The target was the transcription regulator PadR N-terminal domain-containing protein from Brevibacterium aurantiacum: MAPRRPNEDEEWLDARIESWVETYKKSMLTPAILALIAEHQPAGIATITDALTQRTGWQITERGLYRNVKRLQDSGFIANTDVNAPRTGAKRKELSLTKIGKEFLAGITDNFIELPDK

The starting binder was a 125-residue nanobody: QVQLVESGGGLVQTGGSLRLSCAASGRTSYIIVMGWFRQAPGKEREFVSSIEWFVGITFYANSVKGRFTISRDNAKNTVYLQMNSLKAEDTAVYYCAAGHAGLLAGSNADAYNYWGQGTQVTVSS

Predicted complex (target, then binder):
Amino acid sequence: MAPRRPNEDEEWLDARIESWVETYKKSMLTPAILALIAEHQPAGIATITDALTQRTGWQITERGLYRNVKRLQDSGFIANTDVNAPRTGAKRKELSLTKIGKEFLAGITDNFIELPDK
Amino acid sequence: QVQLVESGGGLVQTGGSLRLSCAASGRTSYIIVMGWFRQAPGKEREFVSSIEWFVGITFYANSVKGRFTISRDNAKNTVYLQMNSLKAEDTAVYYCAAGHAGLLAGSNADAYNYWGQGTQVTVSS
């Protein structure tokens, strides 16, 4: 196999870095969603979608996020609460973490592997 | 590909406070973790604090826990280090660092790919 030219090596490495970063973002989607809900709750799905996009640069739609939120809700980690708008009284649905959802997020973060302090 | 610019260093009295900032530019989509290291004269560079960009999990060296707080502003690609109750031993050049090694970056300086120029913090009594 011929070795890559210098420009091709840089482009290849950049592609590998981008691929790794995308894989990392996907693997962290669940804890990121839970953390954003904990930070913004009570919050509508649009708020969480915007926050996730800004934090990650990942172009996720509200529909795509909703599927992930529904899975977490079905597992008992997220509650969807009806609230009334203060001035109109119109109902809207807002997300929050359940007690078990808070414990799940804490369990994930407690098990993050980091090199110890020297 | 990622440039880091620190600011906020200076001279402060023991017990005082300073807030450091580090703004990232360039290919900021490569950033998974940002953090702070410091180096006092004649000593090796040591870890101070880091924040995982995606989830927001923070890490602190034991020597700064309870006194320093790391935070971030996603829209500005900027991290902050709020340093309270400063002590003489906090005197050092503080370096901002960023990387794409994820959780393994932690306290291991070799896992950070991009570094700022450093900003001097001097704590006098």
């Amino acid at each position: 196999m011929a070795p890559r030219r210098p420009n091709e090596d840089e482009e290849w490495l950049d592609a590998r870095i981008e691929s790794w970063v995308e894989t990392y973002k996907k693997s962290m989607l669940t804890p990121a969603i839970l953390a954003l809900i904990a930070e913004h709750q009570p919050a509508g799905i649009a708020t969480i979608t915007d926050a996730l996009t800004q934090r990650t640069g990942w172009q996720i739609t509200e529909r795509g996020l909703y599927r992930n939120v529904k899975r977490l809700q079905d597992s008992g980690f997220i509650a969807n609460t009806d609230v009334n708008a203060p001035r109109t009284g119109a109902k809207r649905k807002e997300l929050s973490l359940t007690k078990i959802g808070k414990e799940f997020l804490a369990g994930i973060t407690d098990n993050f592997i980091e090199l110890p302090d020297k | 590909q990622v440039q880091l610019v620190e600011s906020g260093g200076g001279l402060v009295q023991t017990g005082g406070s300073l807030r450091l900032s580090c703004a990232a530019s360039g290919r900021t989509s490569y950033i998974i973790v940002m953090g702070w290291f410091r180096q006092a004269p004649g000593k090796e560079r040591e870890f101070v604090s880091s924040i995982e960009w995606f989830v927001g999990i923070t890490f602190y060296a034991n020597s700064v826990k309870g006194r320093f707080t790391i935070s971030r502003d996603n829209a500005k690609n900027t991290v902050y280090l709020q340093m309270n109750s400063l002590k003489a031993e906090d005197t050092a050049v503080y370096y901002c660092a960023a990387g794409h090694a994820g959780l393994l970056a932690g306290s291991n300086a070799d896992a950070y790919n991009y570094w700022g120029q450093g900003t001097q913090v001097t704590v006098s009594s």

The site combined a largely hydrophobic helical surface of the target, including Trp20, Val21, Tyr24 and Met28, with its Arg55 and a C-terminal loop running from Phe112 to Lys118. Residues are numbered sequentially along each chain, without an antibody scheme. All structures and binding effects here were computed, and none was tested experimentally. Each candidate was compared with the parent sequence, the best binder up to that point.

## Candidate 1

Binder Ile32 to Leu in CDR1 was paired with Leu104 to Met in CDR3. Ile32 had packed against target Val21 and Tyr24, and Leu104 against target Ile113. Predicted binding was improved, and this became the parent sequence. Leu32 kept both contacts, Met104 lay against target Trp20, and binder Leu103 gained a backbone hydrogen bond to target Tyr24. Flexible methionine may suit the aromatic surface, though neither mutation was tested alone.

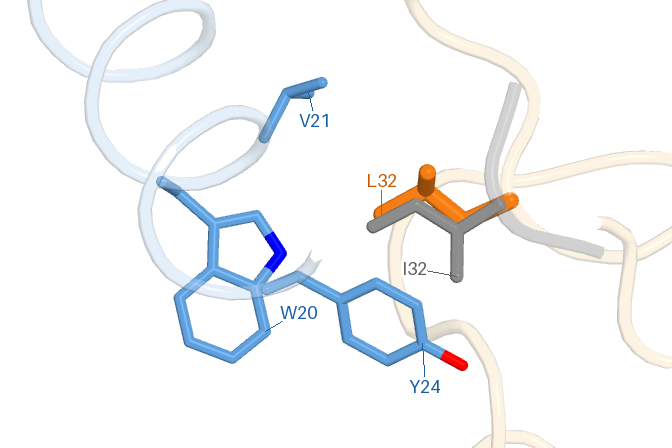
Ile32 to Leu beside target Trp20, Val21 and Tyr24, with the old side chain gray, the new one orange and target residues blue. Only one of the repeated predictions is pictured each time, with dashes for its possible hydrogen bonds; only those that persist from model to model count as bonds in the text.

## Candidate 2

Asp110, a CDR3 residue resting against target Lys118, was changed to Glu. Predicted binding was essentially unchanged, and the parent was kept. Glu110 only grazed target Asp117 and Lys118, so the longer acid apparently found no firm partner.

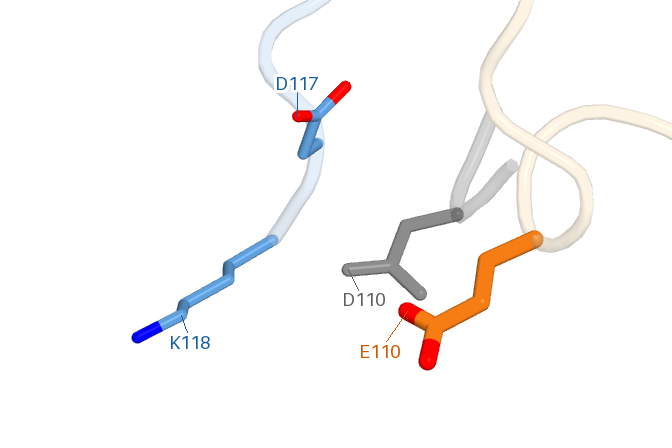
Asp110 to Glu near target Asp117 and Lys118.

## Candidate 3

Met104 to Arg replaced the binder side chain lying on target Trp20. The mutation was predicted to be severely damaging and was discarded. No reliable binding arrangement emerged, plausibly because a charge is costly to bury on this hydrophobic patch.

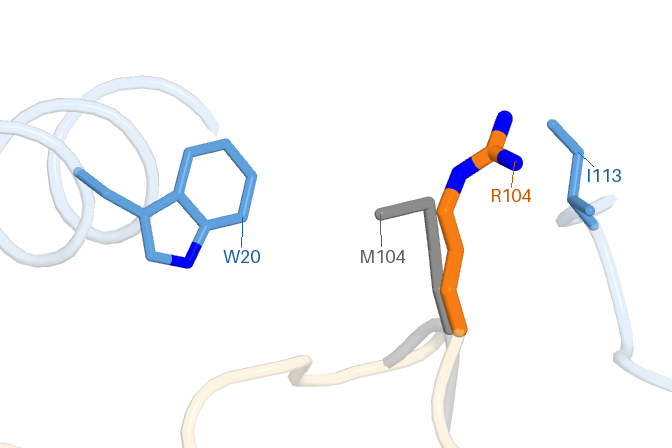
Met104 to Arg, laid onto the parent's pose, with target Trp20 and Ile113.

## Candidate 4

Phe59 in CDR2, which contacted target Phe112, became Leu. This was predicted to be tolerated, without displacing the parent. Leu59 had no consistent contact with the target, suggesting that the ring had contributed little.

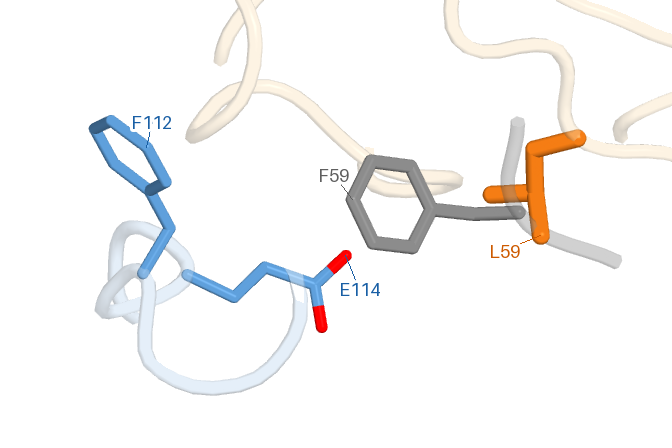
Phe59 to Leu near target Phe112 and Glu114.

## Candidate 5

Phe54 to Val in CDR2 accompanied Leu103 to Thr in CDR3. Phe54 had touched target Tyr24, Lys25 and Thr56, while Leu103 had touched target Tyr24 and Phe112. The pair came out ahead in the prediction and was carried forward. Val54 packed against target Tyr24 and Met28 and made a backbone hydrogen bond to target Arg55. Thr103 retained the Phe112 contact and the backbone bond to Tyr24. Smaller side chains may have let the loops sit closer, but their separate effects were unresolved.

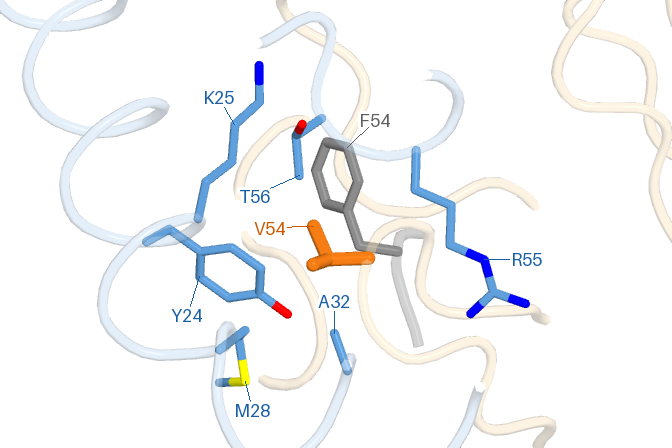
Phe54 to Val among target Tyr24, Lys25, Met28, Arg55 and Thr56.

## Candidate 6

The binder mutations were Ile57 to Tyr and Met104 to Trp. Ile57 had contacted target Thr109 and Phe112. Met104 by now touched target Trp20, Ile113 and Leu115, with a backbone-to-backbone hydrogen bond to Leu115. Predicted binding was sharply reduced, so the parent stayed. The complex could not be modeled with confidence, and either larger ring might have crowded the interface.

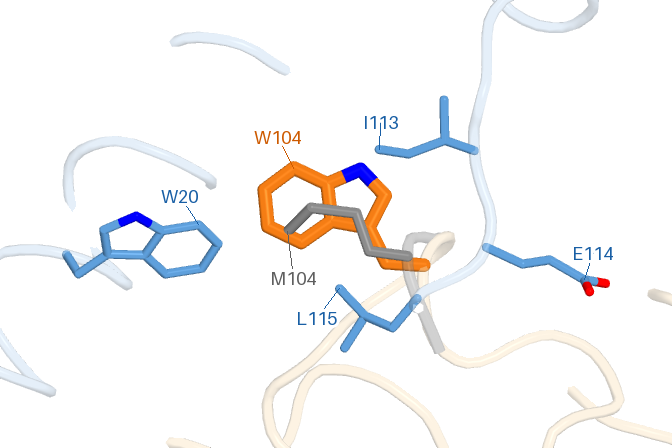
Met104 to Trp with target Trp20, Ile113, Glu114 and Leu115.

## Candidate 7

Gly106 to Ile and Ser107 to Thr altered two CDR3 residues that only brushed target Glu114. The candidate was far inferior by the score and was dropped. Thr107 reached target Leu115 and Pro116, but Ile106 found no stable partner, and binder Met104 lost its Ile113 contact and its backbone bond to Leu115. The two β-branched residues may have distorted the loop.

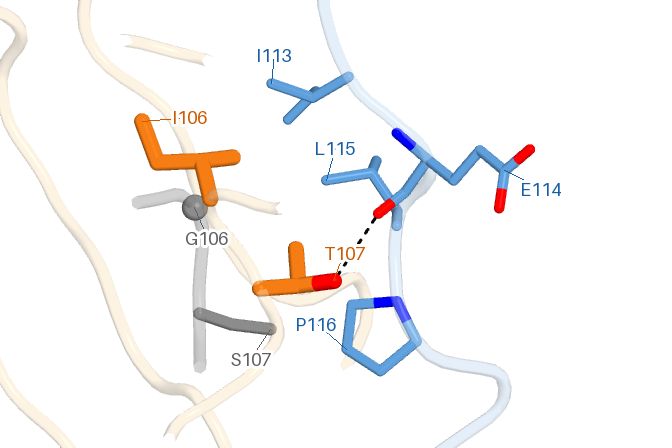
Gly106 to Ile and Ser107 to Thr along target Ile113 through Pro116.

## Candidate 8

Binder Val54 to Gly was combined with Met104 to Tyr. Val54 had lain against target Tyr24 and Met28, and Met104 against target Trp20, Ile113 and Leu115. The pair was predicted to weaken binding greatly and was not kept. Tyr104 packed against target Trp20, Tyr24 and Leu115, whereas Gly54 made only glancing contacts and lacked the backbone bond to target Arg55. Losing valine's packing was a plausible cause, though tyrosine may also have contributed.

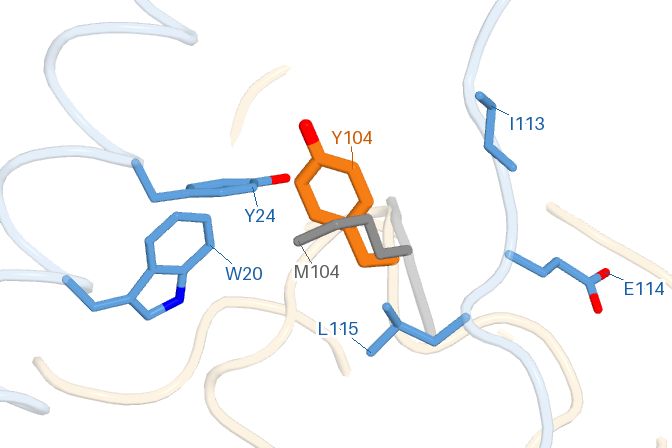
Met104 to Tyr with target Trp20, Tyr24, Ile113 and Leu115.

## Candidate 9

Gly56 to Arg in CDR2 was tried with Gly106 to Leu in CDR3. These glycines had lightly touched target Arg55 and Glu114, respectively. The candidate came out far behind in the prediction, leaving the parent in place. No dependable pose was found. Repulsion from target Arg55, or the loss of glycine's backbone freedom in either loop, could have been responsible.

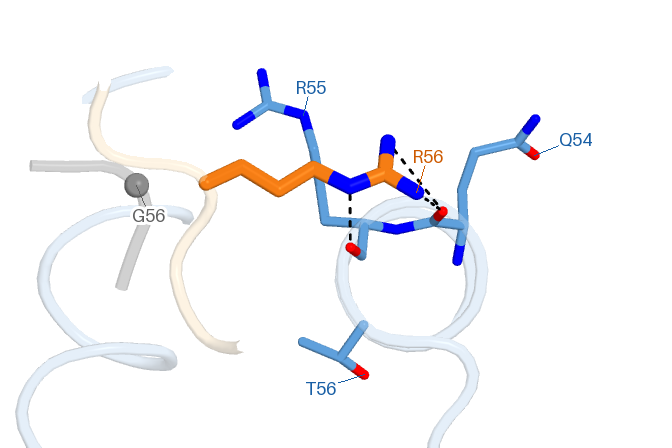
Gly56 to Arg near target Gln54, Arg55 and Thr56.

## Candidate 10

Binder Thr103 to Glu came with Gly106 to Tyr. Thr103 had contacted target Phe112 and bonded through the backbone to target Tyr24, while Gly106 had skirted target Glu114. Predicted binding fell steeply, and both mutations were discarded. The model gave no trustworthy pose, perhaps because of an acid among aromatic residues, a ring replacing glycine, or both.

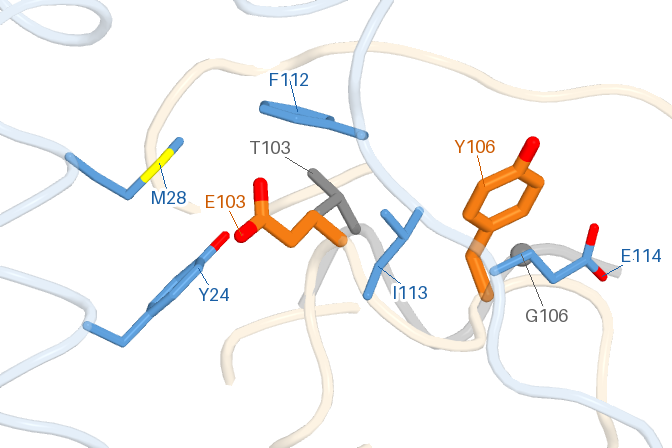
Thr103 to Glu and Gly106 to Tyr with target Tyr24, Met28, Phe112 and Glu114.

## Candidate 11

Leu32 to His changed the CDR1 residue packed against target Val21, Tyr24 and Lys25. This was predicted to be highly damaging, and Leu32 was retained. The binder could no longer be placed confidently. A flat, polar imidazole probably fitted poorly where both isoleucine and leucine had been accommodated.

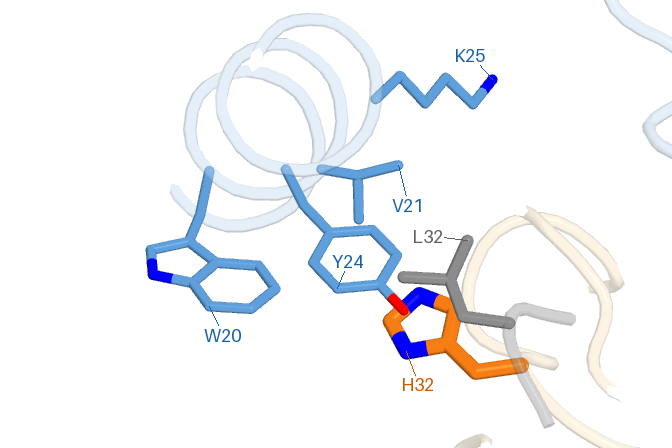
Leu32 to His among target Trp20, Val21, Tyr24 and Lys25.

## Candidate 12

Trp53 in CDR2, only marginally in contact with target Arg55, became Gln. The mutation was predicted to strengthen binding and entered the parent sequence. Gln53 hydrogen-bonded to the Arg55 backbone, binder Val54 gained contact with target Lys25, and framework Arg72 no longer lay near the like-charged Arg55. The gain likely came from trading underused bulk for a specific polar bond, perhaps with less repulsion.

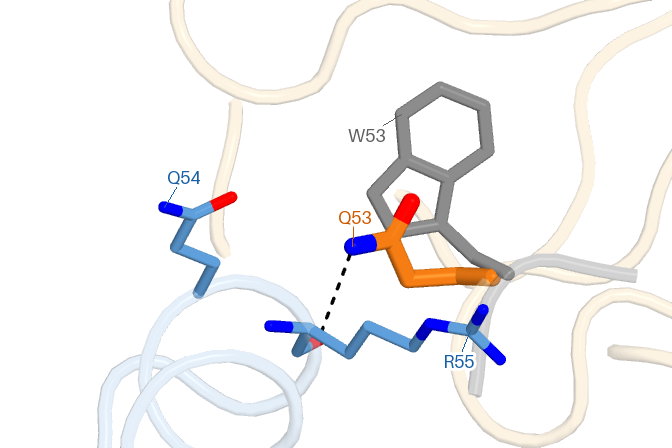
Trp53 to Gln beside target Gln54 and Arg55.

## Candidate 13

His100 to Asn and Gly106 to Asn were introduced in CDR3. His100 had packed against target Ile17 and Trp20, and Gly106 had grazed target Glu114. Predicted binding was greatly reduced, and the parent stood. Asn106 hydrogen-bonded to Glu114, but Asn100 kept only the backbone bond to Trp20, and binder Gln53 and Val54 lost their bonds to target Arg55. These losses appeared to outweigh the new bond.

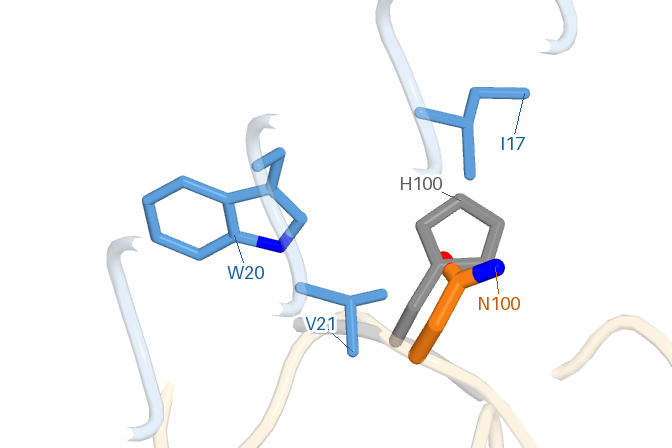
His100 to Asn with target Ile17, Trp20 and Val21.

## Candidate 14

Tyr30 to Asn replaced a CDR1 ring that touched target Asp14, Ile17 and Glu18 and hydrogen-bonded to the Asp14 backbone. The candidate was about level by the score and was not adopted. Asn30 contacted only target Val21. The contacts did not explain why so much could be lost so cheaply.

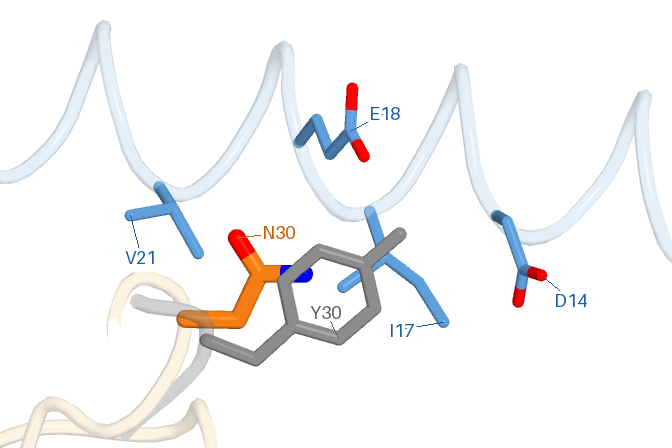
Tyr30 to Asn near target Asp14, Ile17, Glu18 and Val21.

## Candidate 15

Binder Gly106 to Asn was tested alone, at the position skimming target Glu114. It was predicted to weaken binding and was set aside. Asn106 again bonded to Glu114, while binder Gln53 lost its bond to target Arg55, hinting that a side chain here shifted the binder. The drop was smaller than in candidate 13, implying an additional cost there from His100 to Asn.

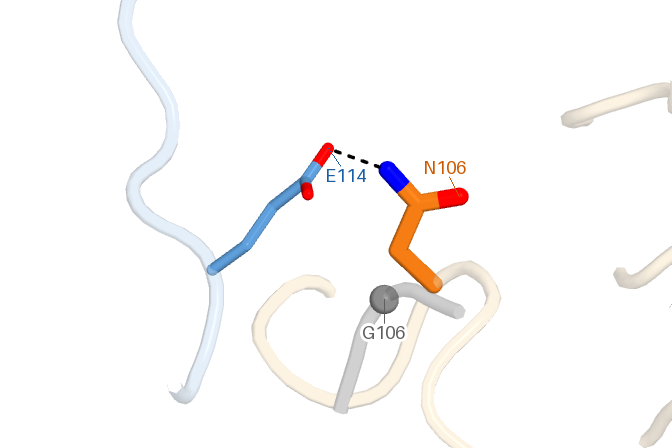
Gly106 to Asn beside target Glu114.

## Candidate 16

His100 to Asn was paired with Ala111 to Gly in CDR3. His100 had rested on target Ile17 and Trp20, while Ala111 had scarcely reached target Leu115. The pair came out far behind in the prediction and was dropped. Asn100 again lost the ring's packing, Gly111 remained peripheral, and binder Gln53 lost its bond to target Arg55. The missing ring probably mattered, although glycine might also have loosened the loop.

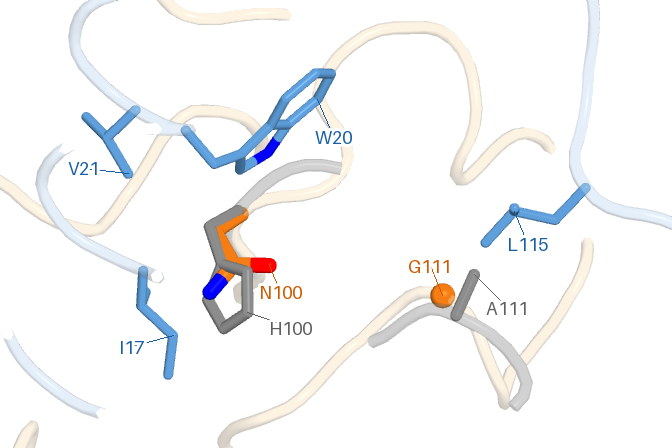
His100 to Asn and Ala111 to Gly with target Ile17, Trp20, Val21 and Leu115.

## Candidate 17

Arg27 to Trp in CDR1 was combined with Phe59 to Leu in CDR2. Arg27 had formed a salt bridge with target Asp14, and Phe59 by then had no lasting target contact. Predicted binding was about the same, so the parent remained. Trp27 packed against target Asp14 and Ile17, possibly offsetting the lost salt bridge, while Leu59 only brushed target Glu114.

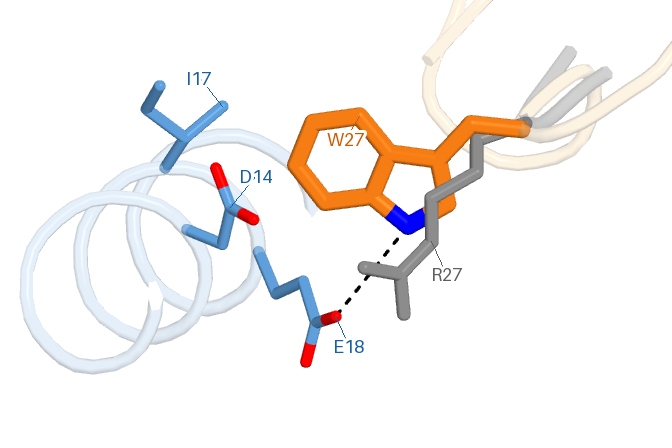
Arg27 to Trp near target Asp14, Ile17 and Glu18.

## The resulting design

Candidate 12 was the best overall: QVQLVESGGGLVQTGGSLRLSCAASGRTSYILVMGWFRQAPGKEREFVSSIEQVVGITFYANSVKGRFTISRDNAKNTVYLQMNSLKAEDTAVYYCAAGHAGTMAGSNADAYNYWGQGTQVTVSS

It carried Ile32 to Leu, Trp53 to Gln, Phe54 to Val, Leu103 to Thr and Leu104 to Met. Its predicted binding was far better than that of the starting nanobody, and its interface was modeled with confidence.

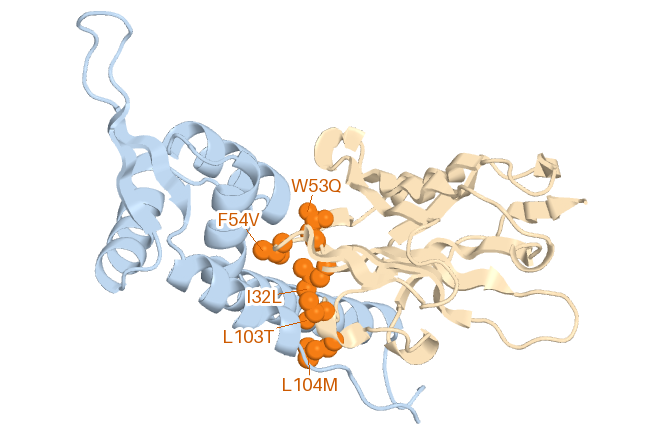
The final complex, with the target pale blue, the binder pale orange and side chains differing from the start as orange spheres.

## What the predictions favored

The predictions favored aliphatic binder residues on the target's helical surface: Leu32 against Val21 and Tyr24, and Val54 against Tyr24, Lys25 and Met28. Binder Val55 and Ile57 extended this packing, and Glu52 hydrogen-bonded to target Tyr24, though none of the three was varied alone. In CDR3, the preferred residues were a histidine ring at 100 against target Ile17 and Trp20, a small uncharged threonine at 103, and a flexible, hydrophobic methionine at 104 spanning target Trp20, Ile113 and Leu115. Hydrogen bonds involving the backbone tied the binder to target Trp20, Tyr24, Arg55 and Leu115, with polar Gln53 preferred over tryptophan.

Binder positions 27, 30, 59 and 110 tolerated the replacements tried. The predictions argued against histidine at 32, arginine at 104, asparagine at 100 and giving up Gly106. Aromatic residues at 57 or 104, glycine at 54, arginine at 56 and glutamate at 103 also warranted caution, though each appeared only alongside another mutation.